The starting design is a 63-residue minibinder that lays two helices against its target, a polymerase nucleotidyl transferase domain-containing protein from unclassified Elusimicrobiota. All structures and binding effects described here are inferred by computation, not observed in experiments.

Target: MSKKINRKIKQYLKEINSLLPIKYAYVFGSYMNKHYDPLASDIDIAIFSNTINIKNRHDYTKMCIKSIFKYHLDIQPLLFNTRDLVATGNTFIEQEIKTRGHKIWG

Starting design: MDEKKKELVARIIRQIIKEQKSFKEKIEKYKKNKDGKVTPDTKKIFVQSFFDKVDAMEDILKQ

The two are predicted to dock like this:
């Protein structure tokens, strides 16, 4: 993984953290591939926060997306409540995020 | 419309096209990884993310 791109991801997360407290964040998906191409590939980021619930997830997701345009990266944020990280039965979180992903915050 | 707004509009259009392509690729990728099956949980996550992104881009254009 590129050190320069990871630094930009952490700058992005620092900005988001000022608006939405981040407990943990993981990069996953195609960014984990050795042939990552920033012009064609997404940077999938799973953000876990104690603040997120079903009623506010949409508005916080929009805030996260609006902040992306200054970074010139195709960041794809997904927002979860922190409890979802330890909940059983969510195979997407267990396999794609926890097992195949990389913790970049927290 | 000034040049800064034209550039923002062009960037948003390119992002929407990229998001449509990315959405299709993610569904196909997870289908292969799950024995040709995409779980409702996975589909819900990507569908919601796509619509949230479209809504955010629309809000930016209204500014």
């Amino acid at each position: 993984m590129s050190k320069k791109i990871n630094r930009k991801i952490k700058q992005y997360l620092k900005e988001i953290n000022s608006l939405l407290p981040i407990k943990y964040a993981y990069v996953f998906g195609s960014y984990m591939n050795k042939h990552y191409d920033p012009l064609a590939s997404d940077i999938d980021i799973a953000i876990f926060s104690n603040t997120i619930n079903i009623k506010n997830r949409h508005d916080y997701t929009k805030m996260c997306i609006k902040s992306i345009f200054k970074y010139h990266l195709d960041i794809q944020p997904l927002l979860f409540n922190t409890r979802d990280l330890v909940a059983t039965g969510n195979t997407f979180i267990e396999q794609e995020i926890k097992t195949r992903g990389h913790k970049i915050w927290g | 419309m000034d040049e800064k707004k034209k550039e923002l509009v062009a960037r948003i259009i390119r992002q929407i096209i990229k998001e449509q392509k990315s959405f299709k690729e993610k569904i196909e990728k997870y289908k292969k990884n799950k024995d040709g099956k995409v779980t409702p949980d996975t589909k819900k996550i990507f569908v919601q993310s796509f619509f949230d992104k479209v809504d955010a881009m629309e809000d930016i254009l209204k500014q």

The binder's first helix makes largely polar contacts with the target's Asp42, Asp44, Asp74 and Gln76. Its second covers the target's Leu78, Phe80 and Phe92, then follows the target helix bearing His58, Lys62, Ile65, Lys66 and Phe69. Each round makes swaps in the binder and is compared with the baseline, the best design so far.

The first round changes lysine 26 to isoleucine and lysine 53 to isoleucine, and the predicted effect is negative. Lys26 forms salt bridges with the target's Asp42 and Asp44, while Lys53 hydrogen-bonds to the target's Gln76. Isoleucine can do neither, which may explain the loss, although the variant cannot be placed reliably.

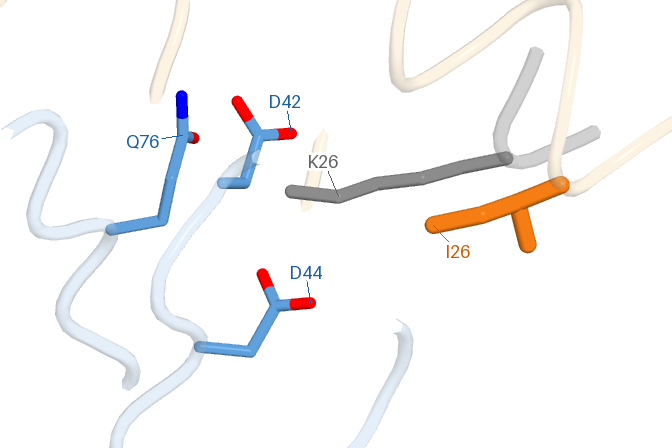
Lysine 26 to isoleucine, overlaid on the earlier pose near Asp42, Asp44 and Gln76, with the old side chain gray, the new one orange and target residues blue. Throughout, dashed lines are the polar contacts of just the one model drawn; a bond that most other predictions lack is treated as absent in the text.

With glutamate 19 to proline and asparagine 33 to arginine, the design ranks about the same. Arg33 gains a salt bridge to the target's Glu96 but approaches the like-charged Arg100. Proline removes an awkward proximity to the target's Asp74, along with a hydrogen bond to Gln76. Gains and losses may simply cancel.

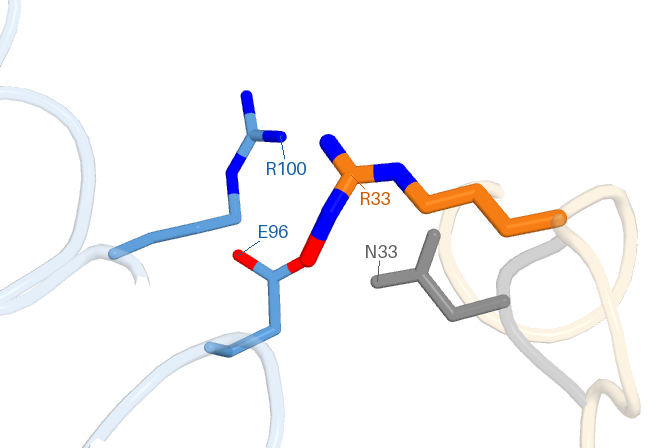
Asparagine 33 to arginine near the target's Glu96 and Arg100, with the old binder overlaid on the new pose.

Next come aspartate 41 to asparagine and aspartate 59 to tyrosine, which are predicted to destabilize the complex. No dependable pose emerges. The binder's Asp41 only grazes the target, whereas Asp59 pairs with the target's Lys62 and Lys66, so losing that charge is the likelier cause.

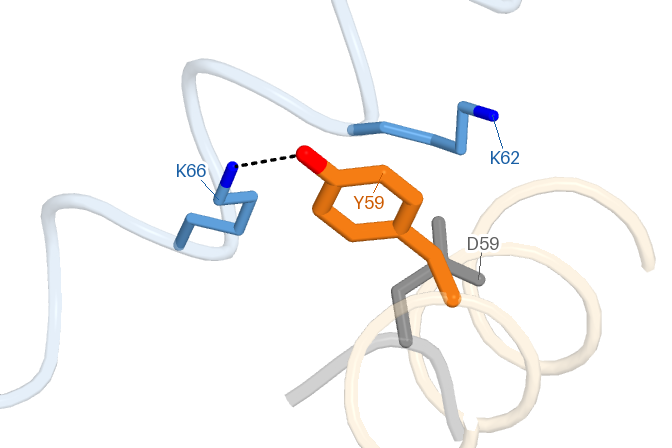
Aspartate 59 to tyrosine beside the target's Lys62 and Lys66.

At the same positions, aspartate 41 to lysine and aspartate 59 to glutamate leave predicted binding essentially unchanged. Lys41 stays peripheral, and Glu59 keeps the salt bridges to both target lysines. Taken with the previous round, this suggests that negative charge at 59 matters more than side-chain length.

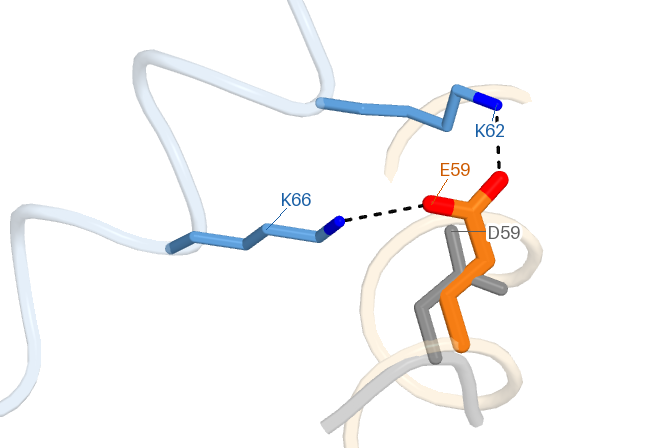
Aspartate 59 to glutamate beside the target's Lys62 and Lys66.

The design carrying tyrosine 30 to asparagine and isoleucine 60 to glutamine ranks worse. In the baseline, Tyr30 rests against the target's Phe92 and Glu96, and Ile60 against Lys66 and Phe69. The variant's placement is uncertain, but both swaps put a polar amide where a largely nonpolar side chain covered a target ring, and either could be costly.

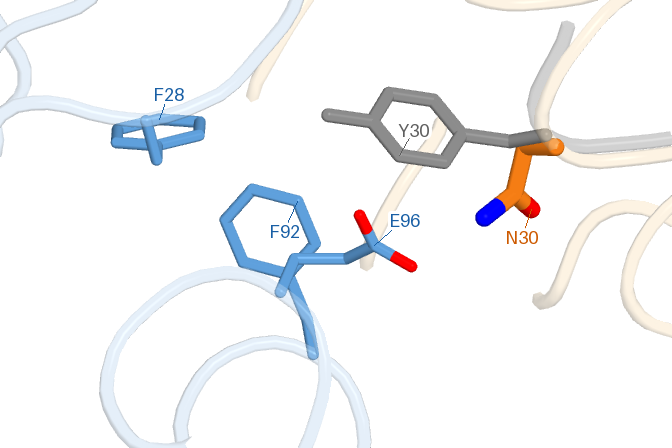
Tyrosine 30 to asparagine, overlaid on the earlier pose near the target's Phe28, Phe92 and Glu96.

Lysine 29 to glutamate and methionine 57 to phenylalanine have no appreciable predicted effect. Both original residues sit at the rim, Lys29 brushing the target's Gly29 and Ser30, and Met57 its Phe69. There may be little to lose here, though the new pose is too uncertain to interpret. The starting design remains the baseline.

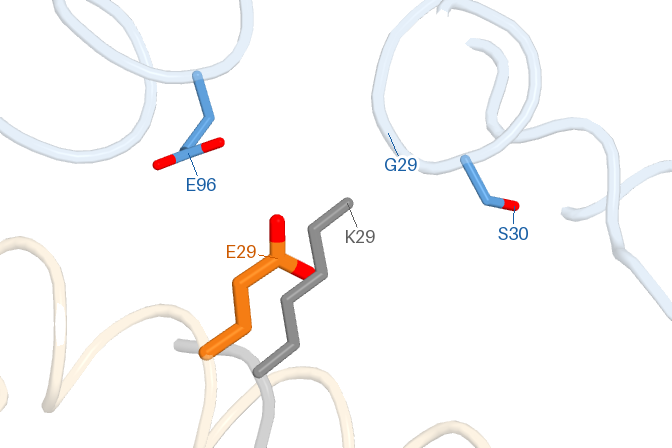
Lysine 29 to glutamate near the target's Gly29, Ser30 and Glu96.

With glutamine 15 to leucine and aspartate 52 to serine, the binder is predicted to bind far more tightly. Leu15 gives up a hydrogen bond to the target's Asp74 and instead lies against Asp74 and Gln76, its backbone bonding to Gln76. The smaller Ser52 keeps a hydrogen bond to the target's His58 and adds one to that residue's backbone.

The pose also shifts. The binder's Leu8 and Ile12 meet the target's Phe69 and Ile65, Arg11 bonds to the backbone of the target's Leu73, and Glu19 no longer crowds the acidic Asp74. This reseating plausibly explains the gain, but neither swap can be credited alone. Both enter the baseline.

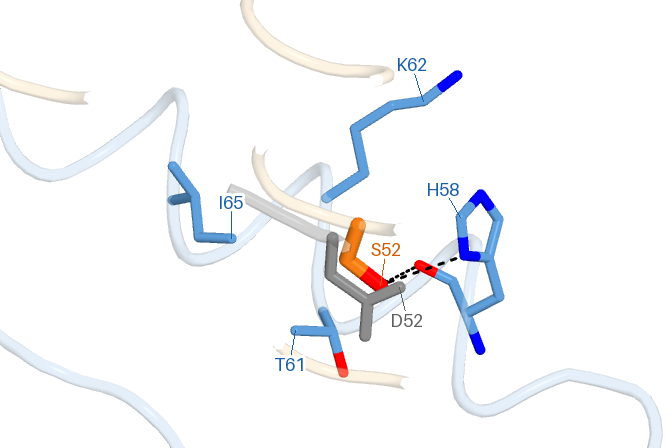
Aspartate 52 to serine among the target's His58, Thr61, Lys62 and Ile65.

The following round tries lysine 32 to arginine and serine 52 to asparagine, with a strongly negative predicted effect. Lys32 bonds to the target's Thr91 through its backbone, which arginine could also do. Suspicion therefore falls on Asn52, which may be too bulky for serine's close approach to the target's His58, though there is no trustworthy pose to check.

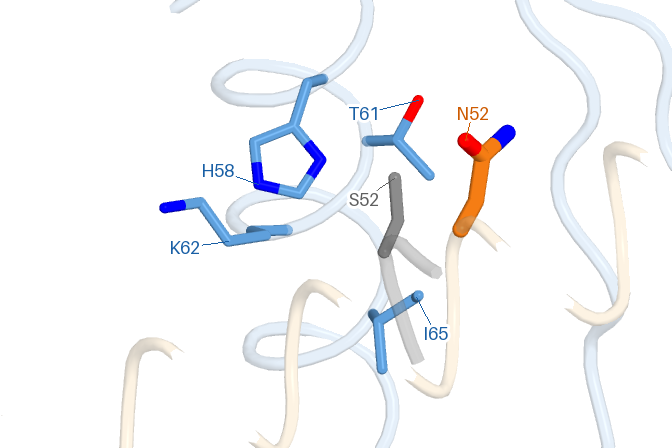
Serine 52 to asparagine among the target's His58, Thr61, Lys62 and Ile65.

Isoleucine 45 to methionine, paired with isoleucine 60 to valine, ranks far worse. Ile45 fits against the target's Arg57, Leu78 and Phe80, whereas Met45 retains only Phe80. Val60 still reaches the target's Phe69, but the binder's Ile12 loses Ile65. Both swaps preserve hydrophobicity, so shape seems to matter, perhaps especially the branching at 45.

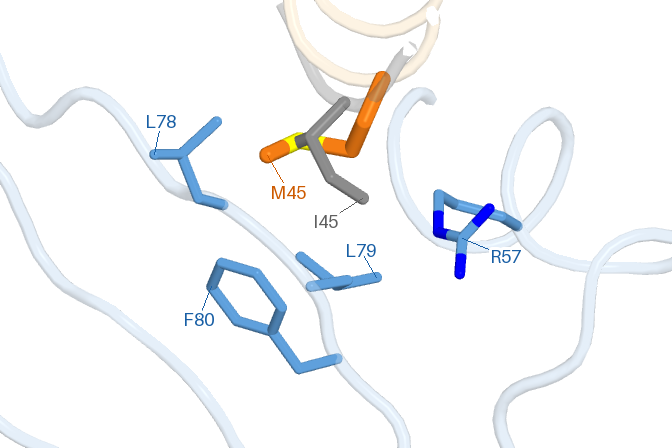
Isoleucine 45 to methionine beside the target's Arg57, Leu78, Leu79 and Phe80.

Leucine 8 to arginine and isoleucine 12 to leucine are predicted to stabilize the complex. Arg8 stays on the target's Phe69, and Leu12 on Ile65 and Phe69. The clearer change is in the binder's Arg11, which loses a hydrogen bond to Phe69's backbone but gains packing on the target's Ile68 and a salt bridge to Asp74. The benefit may thus be indirect. Both swaps are carried forward.

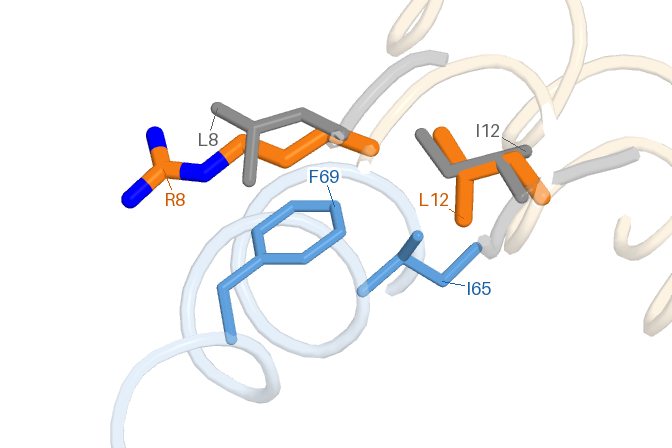
Isoleucine 12 to leucine and leucine 8 to arginine beside the target's Ile65 and Phe69.

For glutamate 19 to glutamine and lysine 26 to tyrosine, the predicted effect is positive. Glu19 hardly reaches the target, while the neutral Gln19 settles against its Gln76. Lys26, which by now pairs with the target's Glu96, trades that salt bridge for a ring lying against both Phe92 and Glu96. Elsewhere, the binder's Arg11 gains hydrogen bonds to the target backbone, and Asp35 bonds to the target's Gln95.

Isoleucine at 26 was part of a losing pair, so the ring may offer something that hydrophobicity alone does not, although the pose and partner swap differed. This design becomes the baseline.

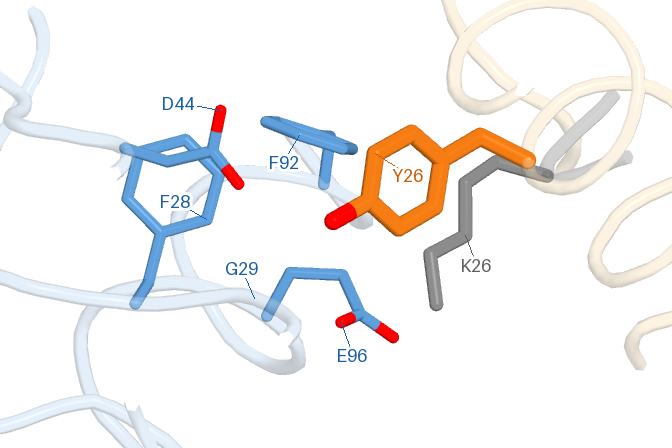
Lysine 26 to tyrosine among the target's Phe28, Gly29, Asp44, Phe92 and Glu96.

A variant with serine 22 to asparagine and phenylalanine 51 to aspartate is predicted to bind more weakly. Asn22 only skims the target's Asp42 and Asp44, and position 51 remains marginal to its His58. The binder's Asp35 loses its hydrogen bonds to the target's Thr91 and Gln95. Local contacts explain little, though aspartate, a poor helix former, might unsettle the binder itself.

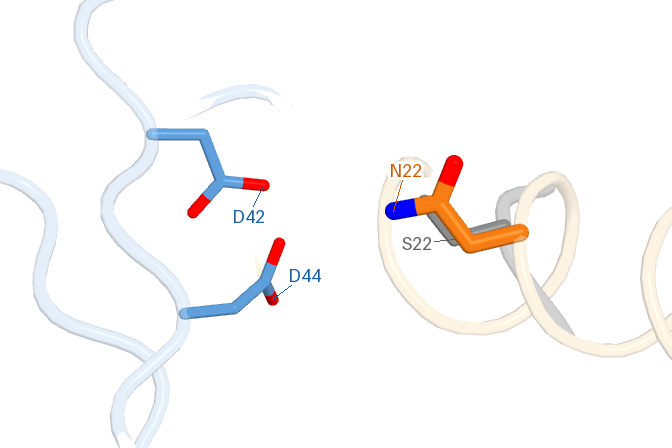
Serine 22 to asparagine near the target's Asp42 and Asp44.

Changing lysine 18 to asparagine and lysine 53 to leucine ranks worse. Lys18 reaches the target's Ala40 backbone and forms a salt bridge with Asp74, but the shorter, uncharged Asn18 keeps only the contact with Asp42. Leu53 still touches the target's Ile65 yet cannot hydrogen-bond to Gln76. Both nonpolar replacements at 53 have now appeared in losing pairs, hinting that the lysine's polar tip matters.

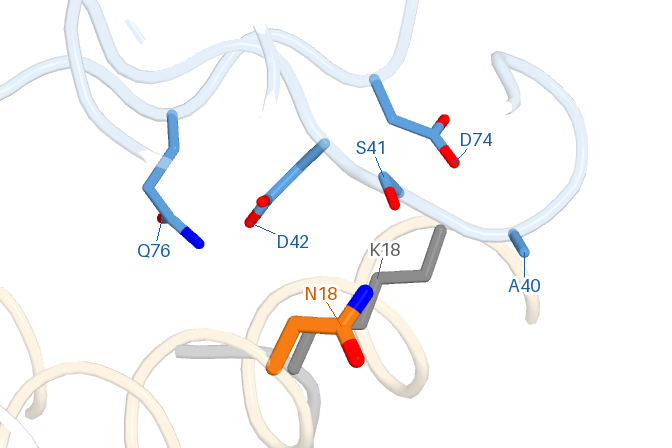
Lysine 18 to asparagine among the target's Ala40, Ser41, Asp42, Asp74 and Gln76.

Serine 22 to asparagine returns alongside alanine 56 to valine, and the predicted effect is neutral. Asn22 now hydrogen-bonds to the target's Asp42, and Val56 extends alanine's contacts to the target's Ile65 and Phe69. However, the binder's Ser52 and Asp59 lose packing against the target's Lys62 and Lys66, respectively. Asn22 appears tolerable, which points toward Asp51 as the earlier liability.

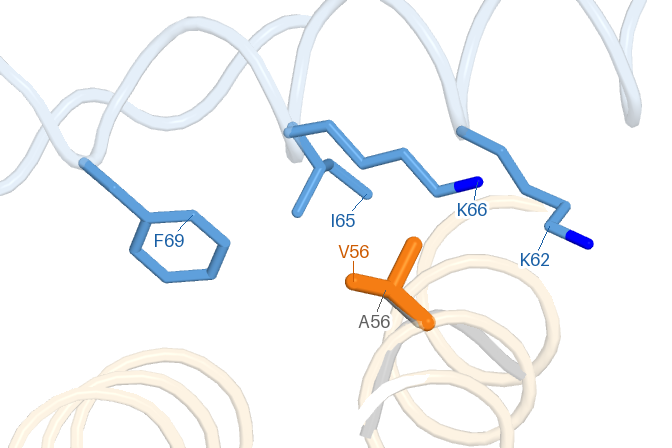
Alanine 56 to valine among the target's Lys62, Ile65, Lys66 and Phe69.

Arginine 8 to glutamate with isoleucine 60 to leucine ranks level with the baseline. Both positions still lie against the target's Phe69. Since reversing the charge at 8 is tolerated, that contact probably relies on the side chain's carbon stem, while leucine seems an adequate substitute at 60.

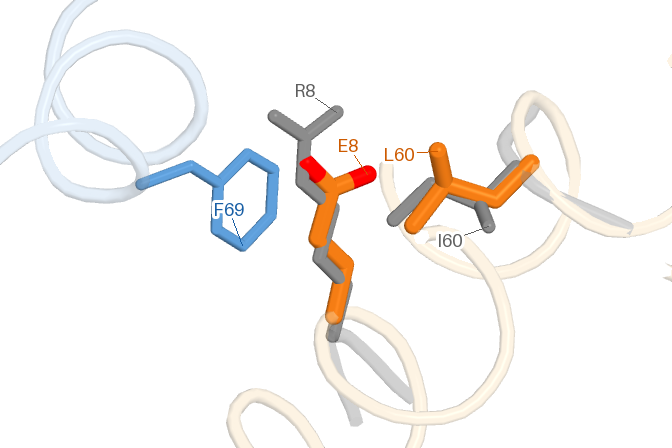
Arginine 8 to glutamate and isoleucine 60 to leucine beside the target's Phe69.

Combining alanine 56 to valine with lysine 62 to alanine leaves the predicted stability of the complex much as it is. The binder's residue 62 makes no lasting target contact in either form. Val56 again reaches the target's Ile65 and Phe69 while its neighbors lose the same packing, so the extra bulk appears to redistribute contact without improving the fit.

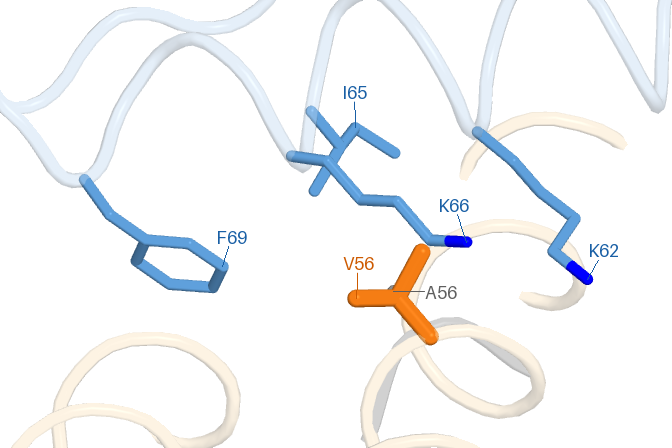
Alanine 56 to valine, shown with the target's Lys62, Ile65, Lys66 and Phe69.

The best design overall is the baseline reached in the eleventh round, carrying Arg8, Leu12, Leu15, Gln19, Tyr26 and Ser52. It ranks far better than the start, and its interface is predicted with confidence.

Final design: MDEKKKERVARLIRLIIKQQKSFKEYIEKYKKNKDGKVTPDTKKIFVQSFFSKVDAMEDILKQ

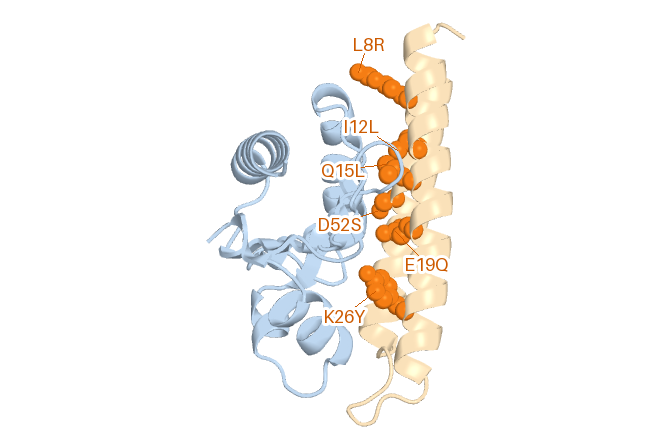
The final complex, with the target pale blue, the binder pale orange and side chains that differ from the start as orange spheres.

Against this target, the predictions favor a binder that covers the exposed hydrophobic patches with well-fitted side chains. The target's Phe69 suits leucine at binder position 12, isoleucine or leucine at 60, and a carbon stem at 8. Its Leu78, Phe80 and Phe92 are covered by the binder's Ile45 and Phe46, with Tyr26 and Tyr30 spanning the surface from Phe92 to Glu96. The largest predicted gain comes from leucine at 15, against the target's Asp74 and Gln76, together with a small serine at 52, against its His58.

Around that packing, the predictions favor complementary polar groups: the binder's Arg11, Arg14 and Lys18 facing the target's Asp74, Gln19 and Lys53 facing its Gln76, and an acid at 59 facing its Lys62 and Lys66. Because the swaps come in pairs, the warnings are tentative, but the predictions argue against removing the charge at 18, 53 or 59, enlarging Ser52, replacing Ile45 with methionine, putting aspartate at 51, shrinking Tyr30, or making 60 smaller or polar.